The surface that the binder covered ran along a helix of the target, across a neighbouring strand and onto a short helical stretch, mixing greasy and aromatic side chains with acidic ones. The target was a bacterial polymerase beta nucleotidyltransferase domain-containing protein, and the binder was a nanobody. Every structure and effect described here was computed, and none was confirmed by experiment.

Target sequence: MDKAYVVNCVRSFAEKARHTLDVRQVILFGSYAKGTATDESDIDVVVIVNSPVADWLETSAELYRISGDIDLAMQPHLVDCASDRSGFLEHIKRTGELIYDREVEDSETP

Starting binder: QVQLVESGGGSVQPGGSLRLSCVVSGYISGVKGVGWFRQVPGKGLEWVSGIRLEGGKLYYADSVKGRFTISQDNAKNTVYLQMNSLKPEDTAMYYCAALYYNEYYGLARMYWGKGTQVTVSS

Predicted complex (target, then binder):
Amino acid sequence: MDKAYVVNCVRSFAEKARHTLDVRQVILFGSYAKGTATDESDIDVVVIVNSPVADWLETSAELYRISGDIDLAMQPHLVDCASDRSGFLEHIKRTGELIYDREVEDSETP
Amino acid sequence: QVQLVESGGGSVQPGGSLRLSCVVSGYISGVKGVGWFRQVPGKGLEWVSGIRLEGGKLYYADSVKGRFTISQDNAKNTVYLQMNSLKPEDTAMYYCAALYYNEYYGLARMYWGKGTQVTVSS
């Protein structure tokens, strides 16, 4: 899939997710962010939410319900920003493509 | 790392019942919940039901409340979906999904089964 289409999918996902969950950031990562994607590649998306997440199952089900309405290749990955002990989140922030940031969006659309 | 195998699909008449099974195997210590999704061809995924493995909290979509019951058998690493009072609208491919949470990375992801077909028709 072309990159512009993928970015639009992730943008649509972020818009829908922010109205139903307490989403801080949405980051495109993996092969589409690296420029190595093929037509069979998943659209890997990290969804950073406020911690603690009271209901991981319901939250993940909602994310997959949203992504399933947009493009079935989307794979949302729920990340609790308070729980990252490994530096994985910092790696994703360094190497991924930031699509949505609540602090930026809130300052532009009060 | 986590494998899911669904079974129990089939054809039934409206008002009938089926019980779906999902056997979870592999690296299961990180699995926090199991759920069911369904898909009608040409449409997106619809979440149906879920169970939190610790504590056993149950979740249902409004469209199935009162008709479907999710349960677990921890000794068999199996989650069941009892589907009663089936309607033609329940016709779909049913997928079991496991929510895996890696506490070291703070990362949740889903593993999916291959699905089992449920057909409700006269």
């Amino acid at each position: 899939m072309d990159k512009a289409y993928v970015v639009n999918c992730v943008r649509s996902f972020a818009e829908k997710a922010r109205h139903t969950l307490d989403v801080r950031q949405v980051i495109l990562f993996g092969s589409y962010a690296k420029g190595t994607a093929t037509d069979e590649s998943d659209i890997d998306v990290v969804v950073i939410v406020n911690s603690p997440v009271a209901d991981w199952l319901e939250t993940s089900a909602e994310l997959y319900r949203i992504s399933g309405d947009i493009d079935l290749a989307m794979q949302p990955h729920l990340v609790d920003c308070a729980s990252d002990r490994s530096g994985f989140l910092e790696h994703i922030k360094r190497t991924g493509e930031l699509i949505y940031d609540r602090e930026v969006e809130d300052s532009e659309t009060p | 790392q986590v494998q899911l195998v669904e079974s129990g699909g089939g054809s039934v008449q409206p008002g009938g019942s089926l019980r779906l099974s999902c056997v979870v195997s592999g690296y299961i210590s990180g699995v926090k919940g199991v759920g069911w999704f369904r898909q009608v061809p040409g449409k997106g995924l619809e979440w149906v039901s879920g169970i939190r493995l610790e504590g056993g909290k149950l979740y249902y979509a409004d469209s199935v409340k009162g008709r479907f019951t999710i349960s677990q058998d921890n000794a068999k690493n199996t989650v069941y979906l009892q589907m009663n009072s089936l309607k033609p609208e329940d016709t779909a491919m049913y997928y079991c999904a496991a929510l895996y949470y890696n506490e070291y990375y703070g990362l949740a992801r889903m593993y999916w089964g291959k699905g089992t077909q449920v057909t409700v028709s006269s």

Residues are numbered sequentially along each chain, not by an antibody scheme. At the start, the binder's CDR2 loop met target Asp55, its framework rested against the helix around Ala61 and Tyr64, and its CDR3 loop reached Trp56, the strand at Leu78 and the region of Ser86. Each design was built on the best so far, the incumbent, and compared with it.

## Design 1: position 59

Mutating tyrosine 59 to asparagine was predicted to make the binder a looser partner. This CDR2 tyrosine had hydrogen-bonded to target Asp55 and lain against Leu57 and Glu58. The variant could not be placed reliably, but asparagine probably lacked the reach and surface to do both jobs.

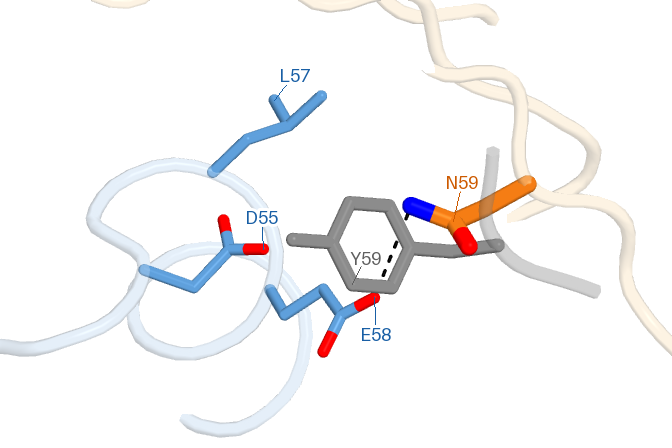
Tyrosine 59 to asparagine, with the old side chain gray, the new one orange, and target Asp55, Leu57 and Glu58 blue. Throughout, dashed lines are the polar contacts of just the one model drawn; only those that persist from model to model count as bonds in the text.

## Design 2: positions 101 and 104

The variant combining tyrosine 101 to glycine with tyrosine 104 to histidine was expected to bind more weakly than the incumbent. In CDR3, Tyr101 had rested on target Trp56, while Tyr104 had made backbone hydrogen bonds with target Arg85 and Ser86. No dependable structure emerged, and neither mutation could be blamed individually.

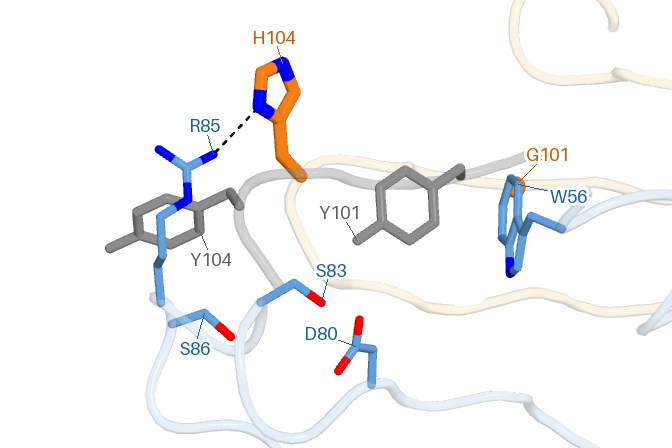
Tyrosine 101 to glycine and tyrosine 104 to histidine, with target Trp56, Arg85 and Ser86.

## Design 3: position 101

After tyrosine 101 to isoleucine, predicted binding deteriorated. Isoleucine offered a branched, greasy side chain in place of the ring against target Trp56. With the binding arrangement uncertain, the contacts did not explain the loss.

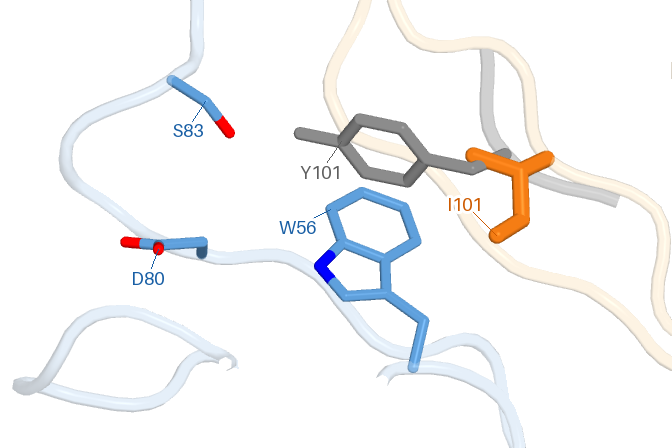
Tyrosine 101 to isoleucine, near target Trp56, Asp80 and Ser83.

## Design 4: position 101

With tyrosine 101 to glutamate in place, the modelled binder underperformed the incumbent. Its position on the target was unresolved, though a negative charge was plausibly a poor substitute beside the target's Trp56 ring and acidic Asp80.

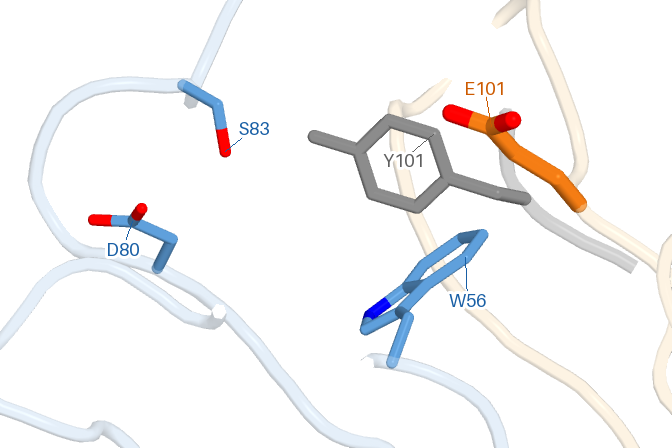
Tyrosine 101 to glutamate, near target Trp56, Asp80 and Ser83.

## Design 5: position 103

Changing glutamate 103 to arginine gave the target a looser partner in the prediction. This CDR3 glutamate had only grazed target Ser83, and the variant yielded no trustworthy complex. Reversing the charge near target Arg85 may have introduced repulsion.

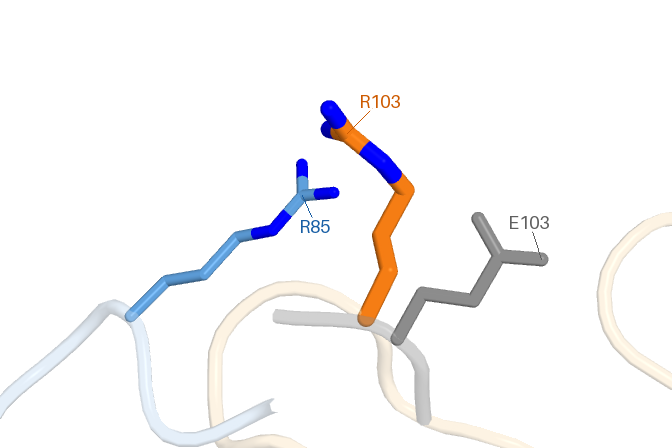
Glutamate 103 to arginine, near target Arg85.

## Design 6: position 110

The methionine 110 to tyrosine variant was predicted to bind far more strongly, and it became the incumbent. At this CDR3 position, methionine had leaned only on target Tyr64. Tyrosine lay along Ser60, Ala61 and Tyr64 of the target helix and hydrogen-bonded to the backbone of Leu57, while its own backbone bonded to Tyr64. A long ring with a polar tip apparently suited this stretch, covering small side chains and reaching an exposed backbone group.

The surroundings shifted too. Binder Lys57 gained a salt bridge with target Asp55, binder Arg109 a hydrogen bond to Gln75, and binder Trp47 a contact with Glu58. The binder's Phe37, Arg52 and Tyr59 lost their respective contacts with target Tyr64, Ala54 and Leu57.

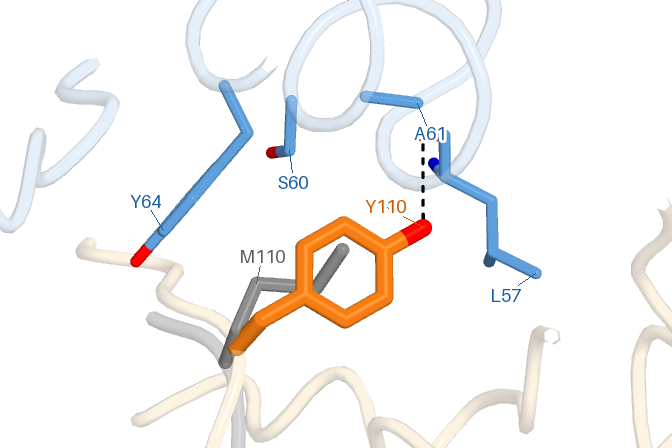
Methionine 110 to tyrosine, with target Leu57, Ser60, Ala61 and Tyr64.

## Design 7: position 59

Following tyrosine 59 to phenylalanine, computed binding deteriorated sharply. The ring touched target Asp55, Leu57 and Glu58, but without a hydroxyl it could not hydrogen-bond to Asp55. Binder Lys57 also lost its salt bridge to that aspartate, and some framework contacts disappeared. Together with the asparagine result, this suggested that the position needed a polar group held at the end of a ring.

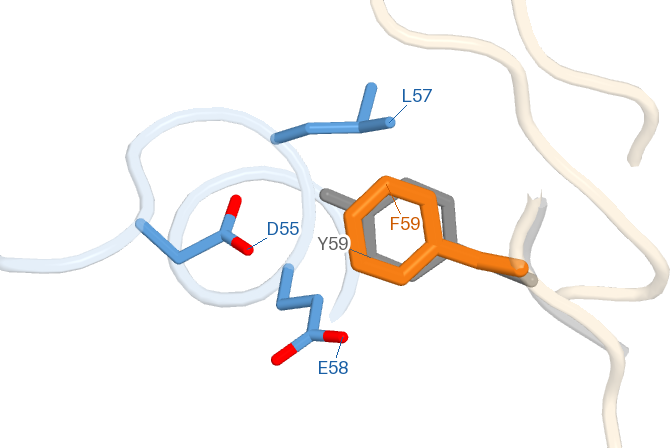
Tyrosine 59 to phenylalanine, with target Asp55, Leu57 and Glu58.

## Design 8: position 106

Carrying glycine 106 to lysine, the binder appeared in the model to fall far short of the incumbent. This CDR3 glycine had skimmed target Trp56, Leu78, Val79, Asp80 and Ser83. Lysine might have paired with Asp80, but no credible complex formed; perhaps its long, charged side chain fitted the site poorly.

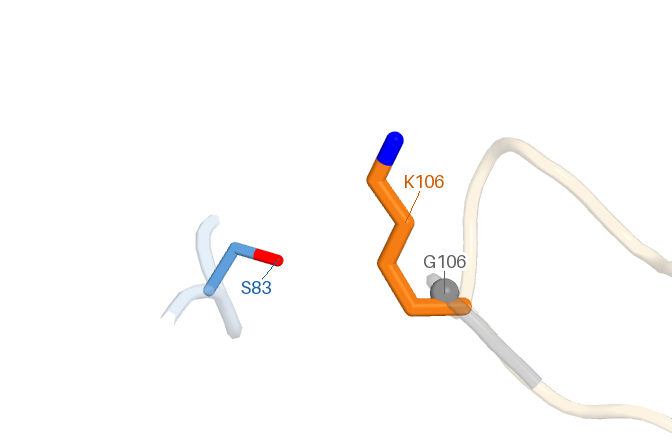
Glycine 106 to lysine, near target Ser83.

## Design 9: position 109

Mutating arginine 109 to serine was predicted to make a much looser partner. The CDR3 arginine had hydrogen-bonded to Gln75 and rested against His77 on the target strand. The variant's placement was unreliable, but serine was probably too short to replace either interaction.

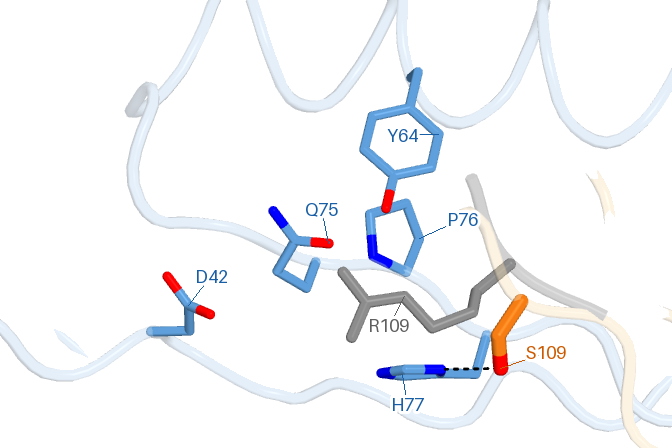
Arginine 109 to serine, with target Tyr64, Gln75, Pro76 and His77.

## Design 10: position 110

The tyrosine 110 to isoleucine variant was expected to bind far more weakly than the incumbent. It removed the ring lying along the target helix and the hydroxyl that reached the backbone of Leu57. No convincing structure resulted, suggesting that greasiness alone was insufficient here.

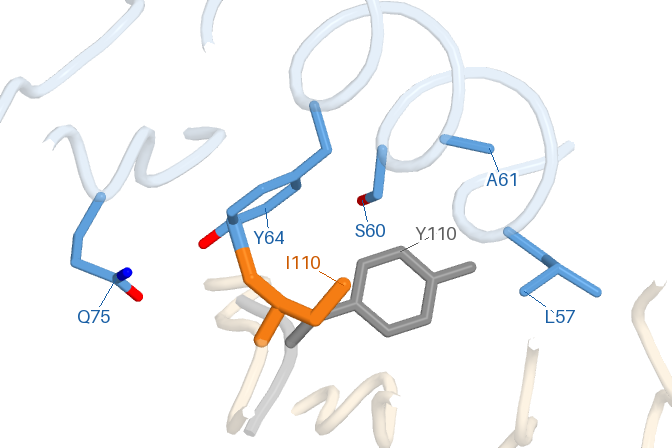
Tyrosine 110 to isoleucine, with target Leu57, Ser60, Ala61 and Tyr64.

## Design 11: position 107

After leucine 107 to glutamate, predicted binding remained comparable, and the incumbent stayed. Glutamate preserved this CDR3 residue's contacts with target His77, Val79 and Phe88 and added a hydrogen bond to His77. Binder Tyr104 also gained backbone bonds with target Arg85 and Ser86. The cost of putting a charge against greasy neighbours may have cancelled those additions.

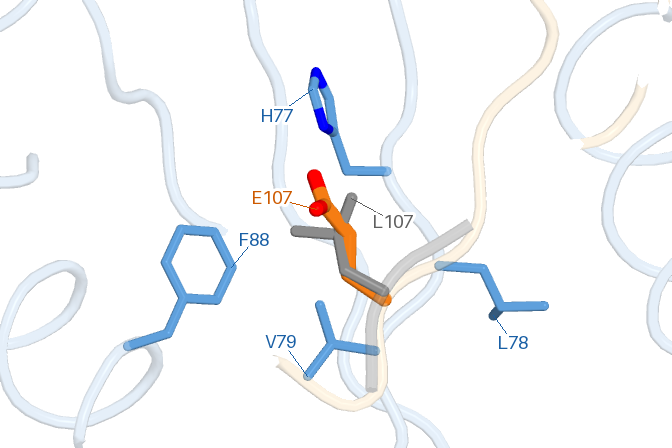
Leucine 107 to glutamate, with target His77, Val79 and Phe88.

## Design 12: position 110

With tyrosine 110 to valine in place, the modelled binder badly underperformed the incumbent and could not be positioned with confidence. Like isoleucine, valine branches close to the backbone and has no hydroxyl, so it presumably could not span the target helix from Tyr64 to Leu57.

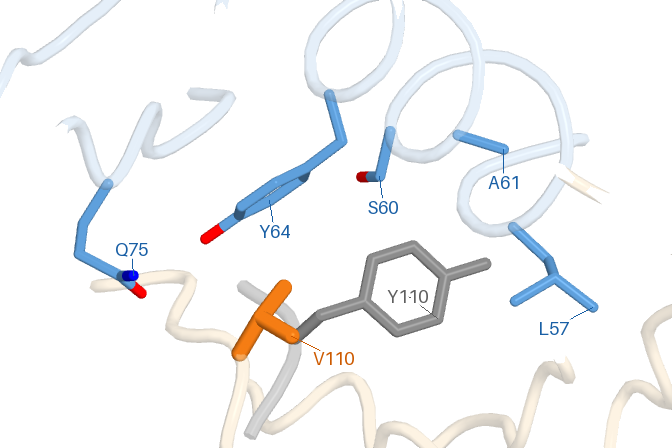
Tyrosine 110 to valine, with target Leu57, Ser60, Ala61 and Tyr64.

## Design 13: positions 101 and 106

Introducing tyrosine 101 to phenylalanine together with glycine 106 to histidine made a tighter predicted partner, and both mutations entered the incumbent. Phenylalanine kept the contact with target Trp56. Where glycine had only brushed the surface, histidine hydrogen-bonded to target Asp80 and settled against Ala82 and Ser83. A compact polar ring plausibly fitted better than lysine had, although the gain could be assigned only to the pair.

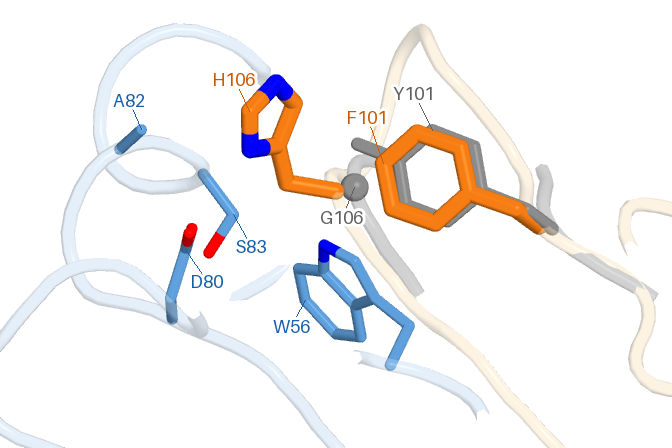
Tyrosine 101 to phenylalanine and glycine 106 to histidine, with target Trp56, Asp80, Ala82 and Ser83.

## Design 14: positions 33 and 110

The variant with glycine 33 to tyrosine and tyrosine 110 to valine was predicted to bind far more weakly. Gly33, in CDR1, had made only glancing contact with target Leu57, and the new complex was too uncertain to interpret. Valine had already been damaging by itself, so this result revealed little about position 33.

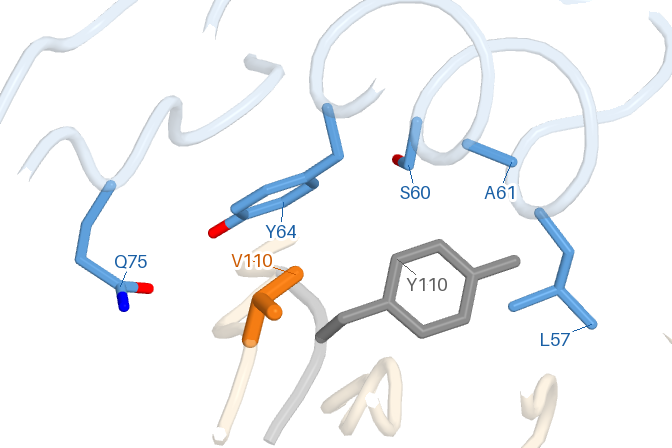
Tyrosine 110 to valine, with target Leu57, Ser60, Ala61 and Tyr64.

## Design 15: position 107

After leucine 107 to proline, computed binding fell steeply. Leucine had covered target His77, Val79 and Phe88, and the variant had no well-defined placement. Proline restricts the main chain and may have distorted the segment where neighbouring binder Ala108 paired with the backbone of target Leu78.

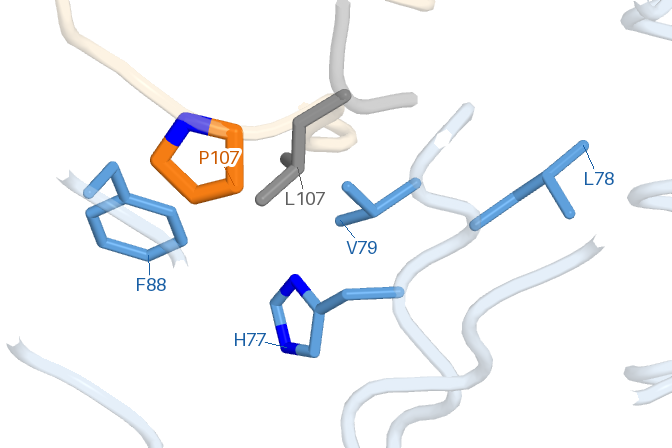
Leucine 107 to proline, with target His77, Leu78, Val79 and Phe88.

## Design 16: position 107

With leucine 107 to isoleucine in place, the binder matched the incumbent in the prediction, and leucine was retained. Isoleucine touched the same target residues, His77, Val79 and Phe88. As with glutamate, the site seemed to accept another side chain provided the backbone was undisturbed.

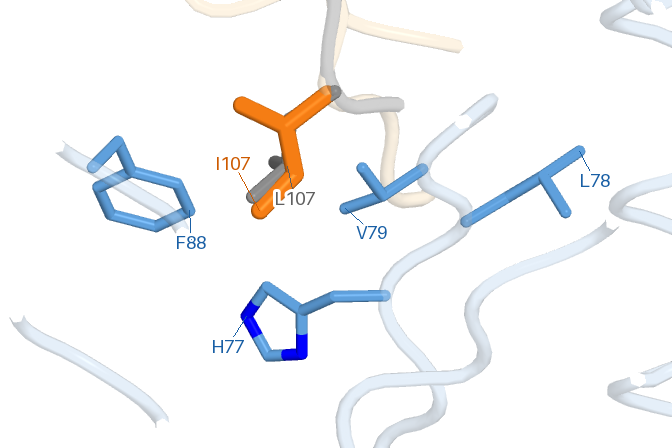
Leucine 107 to isoleucine, with target His77, Val79 and Phe88.

## Design 17: positions 34 and 101

Combining valine 34 to isoleucine with phenylalanine 101 to valine left predicted affinity about unchanged, and neither was kept. CDR1 position 34 still only grazed target Leu57, and Val101 still touched Trp56. A ring at position 101 was therefore not essential in this setting. The earlier loss with isoleucine there came in the starting binder, so tolerance may have depended on the intervening mutations or on Ile34.

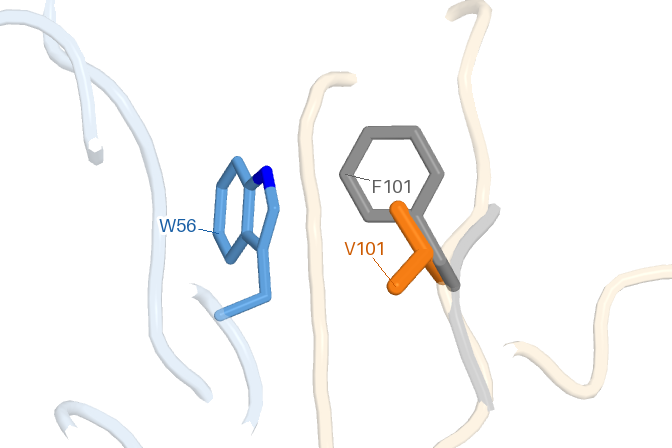
Phenylalanine 101 to valine, beside target Trp56.

## Design 18: position 106

The histidine 106 to threonine variant was expected to bind more weakly than the incumbent. Threonine kept the contact with target Ser83 but lost Ala82 and the side-chain hydrogen bond to Asp80. This single mutation supported a real role for histidine in the model, probably through its greater reach and surface.

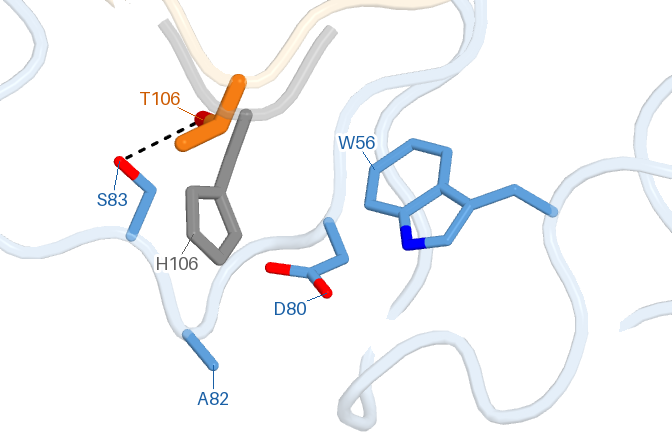
Histidine 106 to threonine, with target Asp80, Ala82 and Ser83.

## Design 19: position 52

After arginine 52 to alanine, predicted binding improved, and the variant became the incumbent. The CDR2 arginine had formed a salt bridge with target Asp55, whereas alanine only brushed Leu57. However, binder Trp47 gained a contact with target Leu57, and binder Lys57 and Tyr59 still engaged Asp55. The arginine may have been a redundant partner whose bulk hindered closer packing.

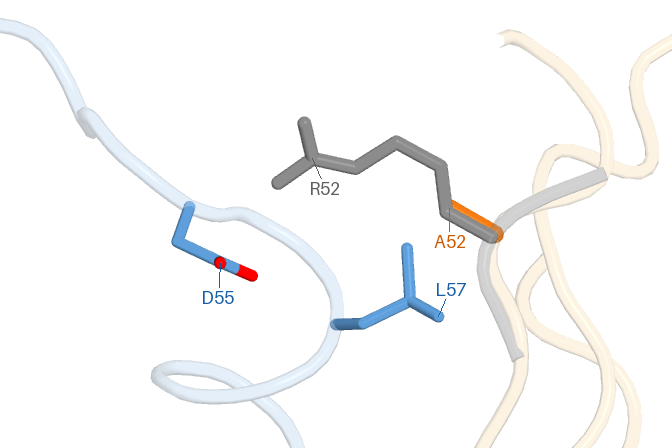
Arginine 52 to alanine, with target Asp55 and Leu57.

## The final binder and the target's preferences

The best design overall carried arginine 52 to alanine, tyrosine 101 to phenylalanine, glycine 106 to histidine and methionine 110 to tyrosine. It was predicted to bind far better than the starting binder, with a confidently modelled interface.

Final binder: QVQLVESGGGSVQPGGSLRLSCVVSGYISGVKGVGWFRQVPGKGLEWVSGIALEGGKLYYADSVKGRFTISQDNAKNTVYLQMNSLKPEDTAMYYCAALYFNEYYHLARYYWGKGTQVTVSS

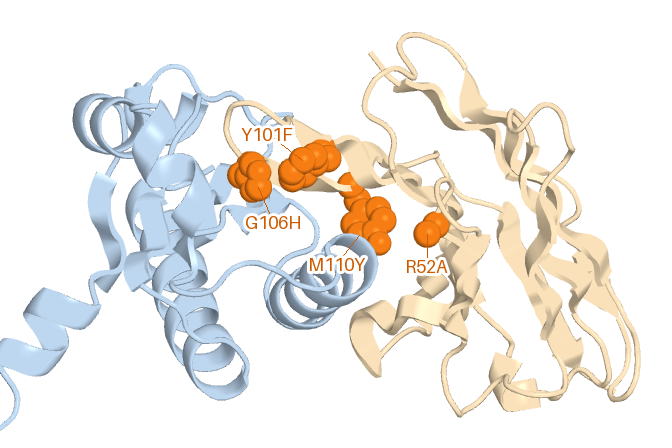
The whole final complex, with the target pale blue, the binder pale orange and the mutated side chains as orange spheres.

Above all, the predictions favored tyrosine at binder position 110, lying along the target helix and bonding to its backbone. They also favored polar side chains with enough reach: binder Tyr59 for target Asp55, Arg109 for Gln75 and His77, and His106 for Asp80. Small alanine was preferred to arginine at position 52, with binder Lys57 still supplying a positive charge to Asp55.

Binder positions 101 and 107 were more permissive. The first kept an uncharged contact with target Trp56, through a ring or, in one later combination, valine. The second accepted leucine, isoleucine or glutamate against target His77, Val79 and Phe88.

The predictions argued against short branched residues at binder position 110, losing the hydroxyl or ring at 59, serine at 109 and proline at 107. They also disfavored lysine or threonine at 106, arginine at 103 and, in the starting binder, glutamate or isoleucine at 101. On this surface, fit along the helix and well-placed hydrogen bonds appeared to matter more than adding charged partners.